# Side-chain swaps in a nanobody against a JAB domain-containing protein

The target was a JAB domain-containing protein from Thermaceae, or possibly one domain of it: MRLCVRKGAWRAMWDDARARAPEEAVGLLVGRRGCAEAAWPLANASPHPLVHYFADPGELLQALRRADAEGLEVLALYHSHPAGRPRPSERDRAEASWRVPYVILGLPEGRARAYLLPEGEEVEIRVEP

The starting binder was a 124-residue nanobody: EVQLLESGGGEVQPGGSLRLSCAASGFTLSDYIMSWYRQAPGKQREWVSIIMPDGRTFYAESVKGRFTISRDNAKNTLYLQMSSLRAEDTAVYYCARFGIGSPGGDRDSRRTYWGQGTLVTVKP

Predicted complex (target, then binder):
């Protein structure tokens, strides 16, 4: 399985993650025909945002309604590890409920990797112009 | 065929209780984000409560402590238990299923579906 992301969406996702460090960023990658065209940041409503993410429920529902209304697919959920590796934590696995890839941005390494959770199968990311 | 069929609305006195039900068919309810929304006269439709596939629940501040979302996966049915009802809770209540995207999923798995709505009236 492979996740397609346009360069503009890729850059926007990284910009969001860097701007919100040292807190964990969370957001959606959305697009058409299987390729993410935009990154939609969501507020991190976790009580422990330095080491945990939780998308704000109201913003999440608004984003899902917007995607449906605009004919966009939710292609991935992204979140960042400002002090960690681009690998799923035990909590990421335990709280996994999305059926799309989880893109995890490890800020120290400057790398992003994608996984199907909770199983942990890595998904290839392809960034396209 | 995705269907969401709400029931349980009606008139109730202030401080009263009602339980709304939403029978789901054509999909497995616990695979999706399910929500209750409401729309009061002259107002925009607003979210009330969410239940995530993993079972975690969340509430709008206006109903927290008074409303409880739950589901019965064996019956594929979503519930909203409402207590301590107030006049401002008068609205049409909707059950909603949100599309969360699925690799290889069809358009139906990505669509938002709404029930027909059930009216709750809290008498002044």

The site comprised a helical face bearing target Pro57, Leu61, Leu64, Arg65 and Asp68, a strand containing Glu73 and Val74, and a loop running from Ala96 to Val100. Numbering is sequential along each chain and follows no antibody scheme.

All structures and binding outcomes here were computed, not measured. Each step was compared with the parent, the best design up to that point.

## Step 1: P103L

Binder Pro103, in CDR3, rested against target Met1. With P103L, predicted affinity was essentially unaltered, and the parent was kept. Leucine retained Met1 and reached target Pro101, while binder Tyr32 lost its hydrogen bond to target Arg99, changes that may have offset each other.

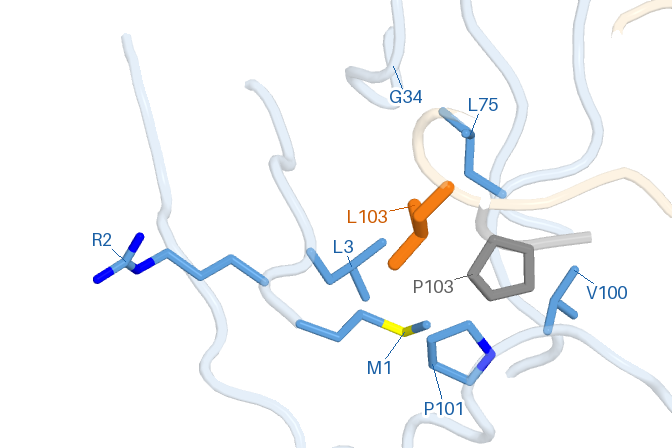
P103L near target Met1 and Pro101, with the old side chain gray, the new one orange and target residues blue. Throughout, dashed lines are the polar contacts of just the one model drawn; the discussion ignores those that don't recur across predictions.

## Step 2: I33Y and F98W

Binder Ile33 (CDR1) touched target Trp98, and binder Phe98 (CDR3) lay across target Leu61, Leu64 and Arg65. Once I33Y and F98W were made, the parent was predicted to remain by far the better binder. The variant could not be placed reliably on the target. Both side chains had grown, so crowding was a plausible cause.

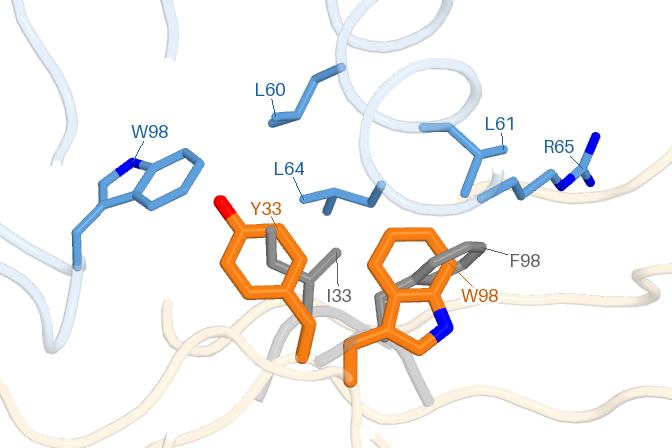
I33Y and F98W near target Leu61, Leu64, Arg65 and Trp98.

## Step 3: F58L

In CDR2, binder Phe58 sat against target Phe54 and Pro57. As a result of F58L, much predicted affinity was lost, and the swap was dropped. No dependable binding arrangement emerged. Leucine is hydrophobic but lacks the flat aromatic face that probably suited these two rings.

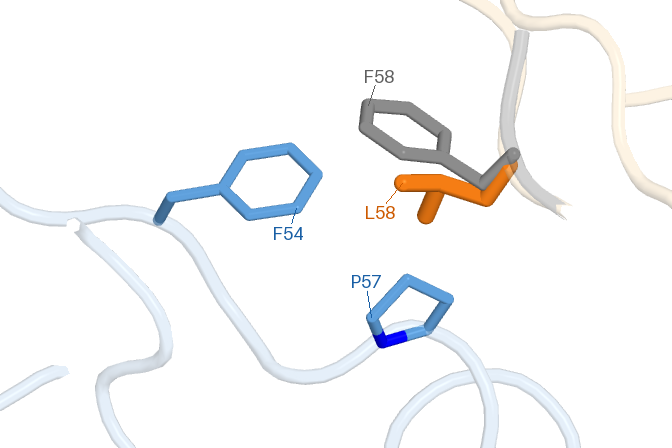
F58L laid onto the parent's pose, beside target Phe54 and Pro57.

## Step 4: D31Q

Binder Asp31, in CDR1, only grazed target Arg99. When it came to D31Q, modelled binding stayed about where it was, and the parent stood. Glutamine found no lasting partner, and binder Tyr32 lost its hydrogen bond to Arg99. Neither that bond nor the negative charge seemed to contribute much.

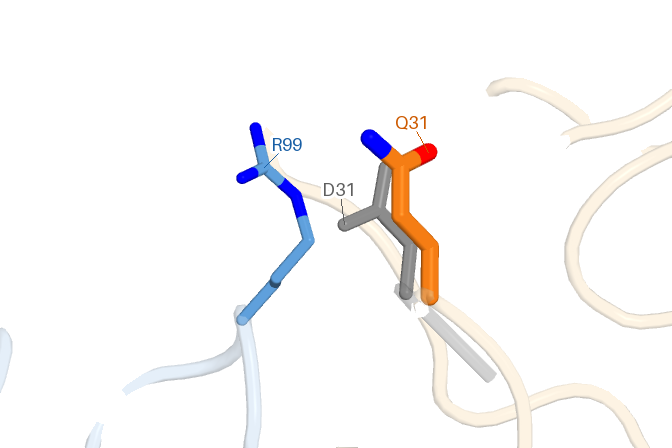
D31Q beside target Arg99.

## Step 5: I100Y and R107P

Within CDR3, binder Ile100 touched target Trp98, whereas binder Arg107 had no persistent target contact. Carrying I100Y and R107P, the nanobody was expected to attach more firmly, and it became the parent.

Tyr100 covered both Trp98 and Arg99 of the target, while Pro107 remained unengaged. Binder Tyr32 and Pro53 let go of target Arg99 and Ser97, respectively. The broad ring may have fitted the target loop better, or proline may have stiffened CDR3; neither swap was tested alone.

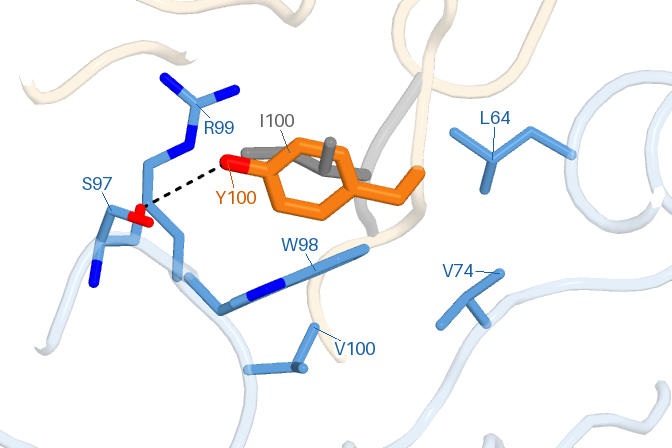
I100Y among target Val74, Trp98, Arg99 and Val100.

## Step 6: F98Y

Binder Phe98 still lay on target Leu61, Leu64 and Arg65. With F98Y, predicted affinity was severely compromised, and the swap was discarded. The model gave no trustworthy complex. Tyrosine adds only a hydroxyl, which suggested that this largely nonpolar patch offered it neither room nor a hydrogen-bonding partner.

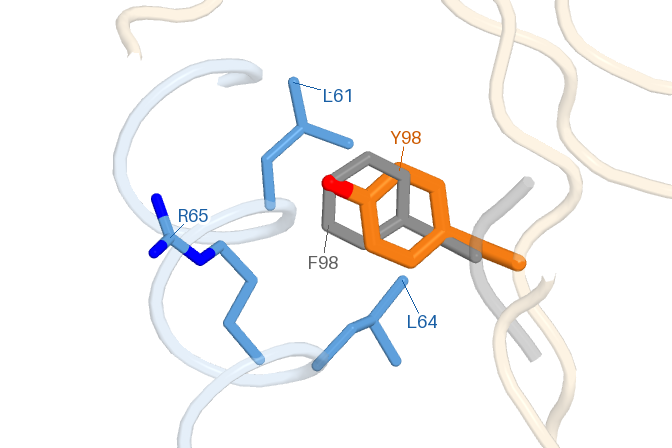
F98Y beside target Leu61, Leu64 and Arg65.

## Step 7: F58L

F58L recurred in the new parent, where binder Phe58 again met target Phe54 and Pro57. With the swap in place, the parent was predicted to be much the stronger binder and was retained. The variant again had no reliable placement, supporting a need for the ring in both backgrounds.

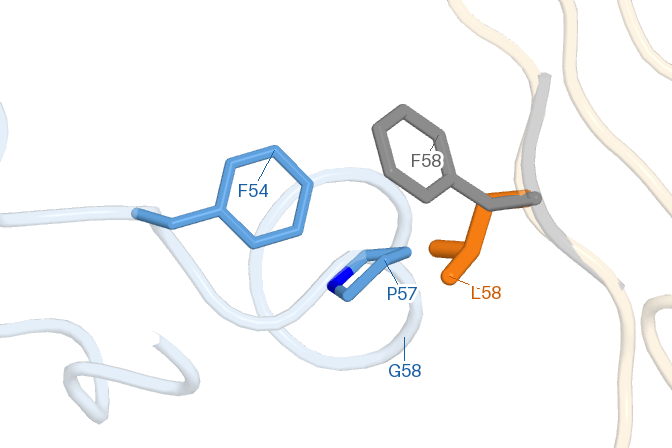
F58L superimposed on the parent's pose, near target Phe54, Pro57 and Gly58.

## Step 8: G101R

Binder Gly101, in CDR3, brushed target Val74 and Val100. As a result of G101R, predicted affinity was neither appreciably gained nor lost, so glycine stayed.

Arginine formed a salt bridge with target Asp68, lay along Gly71 to Glu73 and made a backbone hydrogen bond with Val74. Among other shifts, however, binder Arg110 lost its salt bridge to target Glu73. The swap apparently traded interactions without adding to their overall worth.

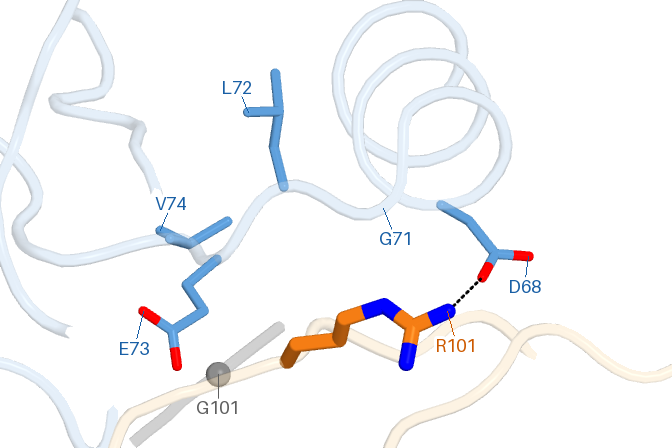
G101R beside target Asp68 and Gly71 to Val74.

## Step 9: D54Y

Binder Asp54, in CDR2, touched target Ser97. In the case of D54Y, computed binding got better, and the swap was carried forward.

Tyrosine reached target Arg99 as well as Ser97. Binder Met52 settled against target Ser97 and Trp98, and the backbone of binder Ser30 hydrogen-bonded to Arg99. A larger, uncharged side chain probably seated CDR2 better on the target loop, outweighing the loss of the salt bridge between binder Arg110 and target Glu73.

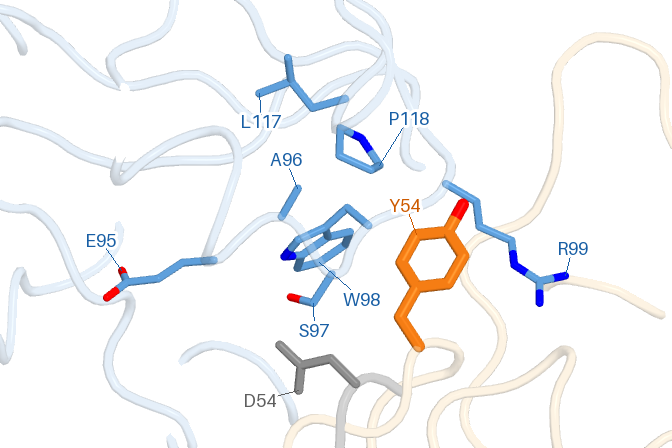
D54Y near target Ser97, Trp98, Arg99 and Pro118.

## Step 10: I33V

Binder Ile33 now made only glancing contact with target Leu61 and Leu64. Carrying I33V, the nanobody was expected to attach about as firmly, leaving the parent in place. Valine touched Leu64, and binder Met52 and Arg56 gained contacts with target Leu60 and Phe54, respectively. The interface seemed able to adjust to a slightly smaller aliphatic residue.

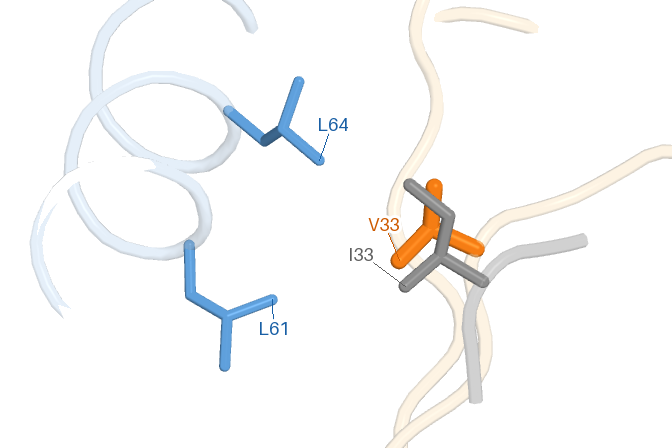
I33V beside target Leu61 and Leu64.

## Step 11: I50L and Y100V

Binder Ile50 (CDR2) pressed on target Pro57 and Leu61. Binder Tyr100 touched target Val74, Trp98, Arg99 and Val100, and shared a backbone hydrogen bond with Val74. With I50L and Y100V, predicted affinity was badly compromised, and the pair was dropped. No convincing bound arrangement was found. Valine may have been too short to replace the ring, or leucine's different branching may have fitted the helix poorly.

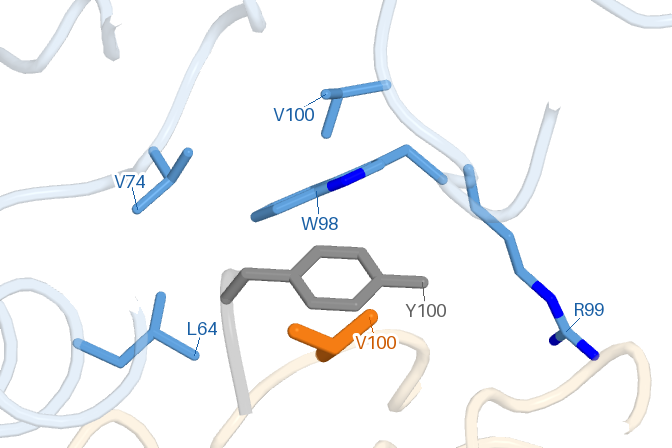
Y100V laid onto the parent's pose, among target Val74, Trp98, Arg99 and Val100.

## Step 12: M52K and R56H

In CDR2, binder Met52 lay on target Ser97 and Trp98, while binder Arg56 touched target Glu95 and Ser97 and hydrogen-bonded to the Glu95 backbone. After M52K and R56H, the parent remained the better binder by a wide predicted margin.

Lysine kept only Ser97, and histidine kept both neighbours but not the hydrogen bond. Binder Tyr100 also lost its backbone bond to target Val74, although binder Arg110 regained its salt bridge. A charge in place of methionine's nonpolar surface, histidine's shorter reach, or both could have been responsible.

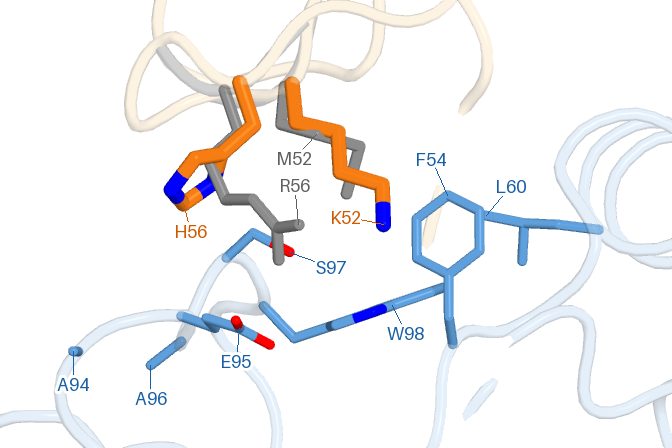
M52K and R56H near target Glu95, Ser97 and Trp98.

## Step 13: I33Y

Binder Ile33 lay just within reach of target Leu61 and Leu64. As a result of I33Y, predicted affinity fell steeply, and isoleucine was kept. The variant had no well-defined position on the target. Since valine had been tolerated, the space probably could not hold a bulky, partly polar ring. This swap alone might also have accounted for step 2.

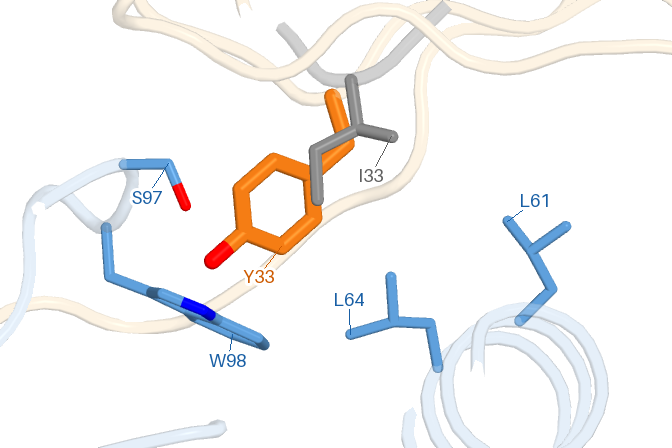
I33Y among target Leu61, Leu64, Ser97 and Trp98.

## Step 14: R110S

Binder Arg110, in CDR3, rested on target Gly71 and no longer paired with Glu73. When it came to R110S, modelled binding got far better, and the variant became the parent.

Serine tucked against target Glu73. Over in CDR2, binder Pro53 met target Trp98, and binder Tyr54 added contact with target Ala96 and a backbone hydrogen bond with Ser97. Some interactions lapsed, including the backbone bond between binder Tyr100 and target Val74. Removing a long, charged side chain that lacked a salt bridge to the target may have let the whole nanobody settle more favourably.

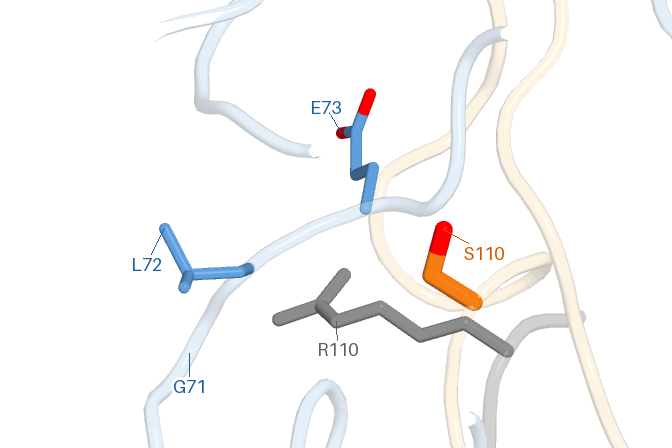
R110S beside target Gly71, Leu72 and Glu73.

## Step 15: Y54R and T112M

Binder Tyr54 now spanned target Ala96 to Arg99 and Pro118, hydrogen-bonding to the backbones of Ser97, Trp98 and Leu117. Binder Thr112 (CDR3) touched target Asp68 and bonded to it through its own backbone. Carrying Y54R and T112M, the nanobody was expected to attach far less firmly, and neither swap was kept.

Arginine retained only Ser97 and Pro118, plus a hydrogen bond to the Ala96 backbone, while binder Pro53 and Arg56 lost target Trp98 and Glu95, respectively. Methionine preserved the Asp68 contacts and added target Arg65. The losses pointed to position 54, although the swaps were not separated.

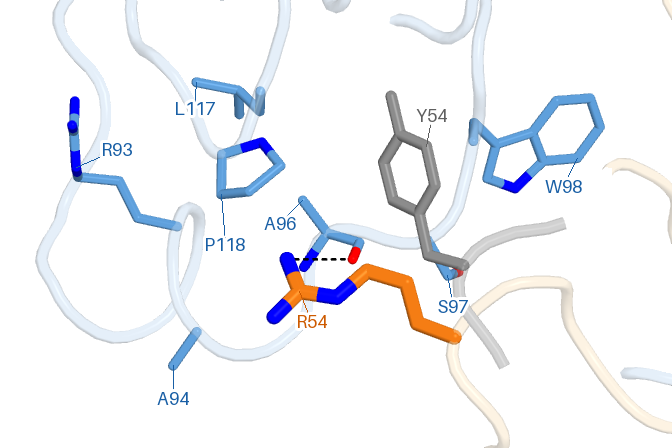
Y54R near target Ala96, Ser97, Trp98 and Pro118.

## Step 16: Y54L and T112Q

Binder Tyr54 and Thr112 started from the same contacts with the target loop and Asp68. With Y54L and T112Q, predicted affinity was about unaltered, and the parent was retained.

Leucine still covered target Ala96 to Arg99 and kept the Ser97 backbone bond, though not Pro118 or the other hydrogen bonds. Glutamine touched and hydrogen-bonded to target Asp68. Unless glutamine compensated for a loss, nonpolar coverage of the loop mattered more than tyrosine's extra bonds.

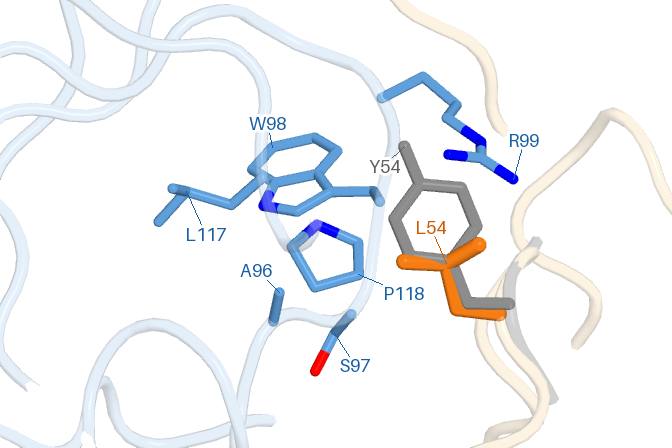
Y54L beside target Ala96 to Arg99, Leu117 and Pro118.

## Step 17: Y100F and R111P

In CDR3, binder Tyr100 nestled among target Val74, Trp98 and Val100, and binder Arg111 formed a salt bridge with target Asp68. Once Y100F and R111P were made, the parent was predicted to remain much the better binder.

Phenylalanine exchanged target Trp98 for Arg99, and proline touched Asp68 without pairing charges. Binder Pro53 lost Trp98, and binder Tyr54 lost its bonds to the target's Ser97 and Trp98 backbones. The missing hydroxyl, the broken salt bridge or proline's rigid backbone could each have contributed.

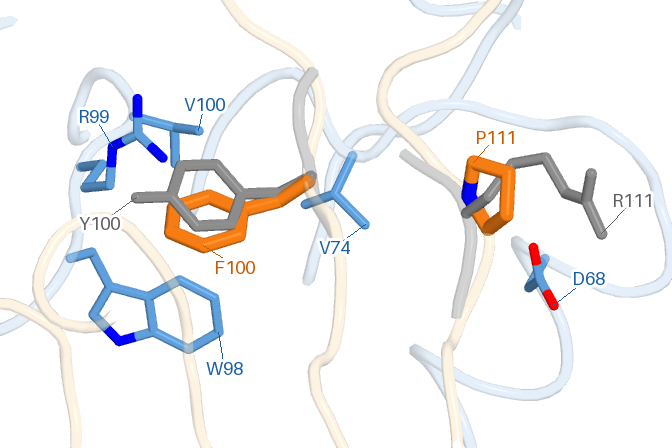
Y100F and R111P near target Asp68, Val74, Trp98 and Arg99.

## The resulting design

The best design came from step 14. It carried D54Y, I100Y, R107P and R110S, and was predicted to bind far better than the starting nanobody, through a confidently modelled interface.

Its sequence was: EVQLLESGGGEVQPGGSLRLSCAASGFTLSDYIMSWYRQAPGKQREWVSIIMPYGRTFYAESVKGRFTISRDNAKNTLYLQMSSLRAEDTAVYYCARFGYGSPGGDPDSSRTYWGQGTLVTVKP

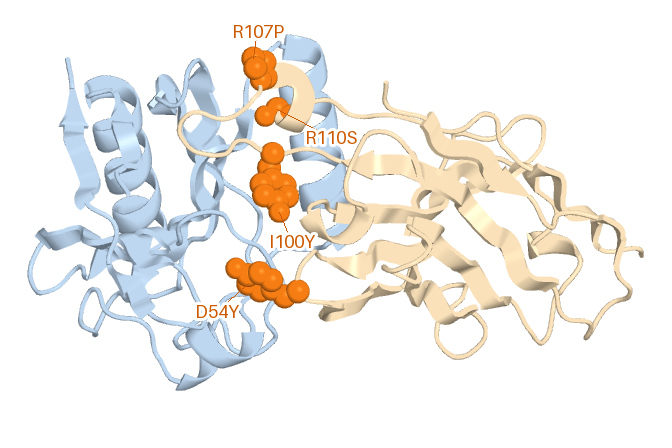
The final complex, with the target pale blue, the binder pale orange and the side chains changed from the start as orange spheres.

## What the predictions favoured

Against the target's helical face and neighbouring Phe54, the predictions favoured phenylalanine at binder positions 58 and 98, supported by Ile50 and framework Tyr37, Trp47 and Trp114. Binder position 33 suited a compact aliphatic residue, either isoleucine or valine.

Around the target's Trp98 loop, they favoured sizeable uncharged binder residues: tyrosine or probably leucine at 54 and, on the evidence of paired swaps, tyrosine at 100 and methionine at 52, with Arg56 alongside. Near target Glu73, a small serine at binder position 110 was much preferred to arginine, while binder Arg111 and Thr112 held target Asp68.

The predictions argued against tyrosine at binder positions 33 and 98 and leucine at 58. Less certainly, they disfavoured positive charge at 52 or 54 and proline at 111. Extra contacts, such as those of arginine at 101, brought no predicted gain in themselves.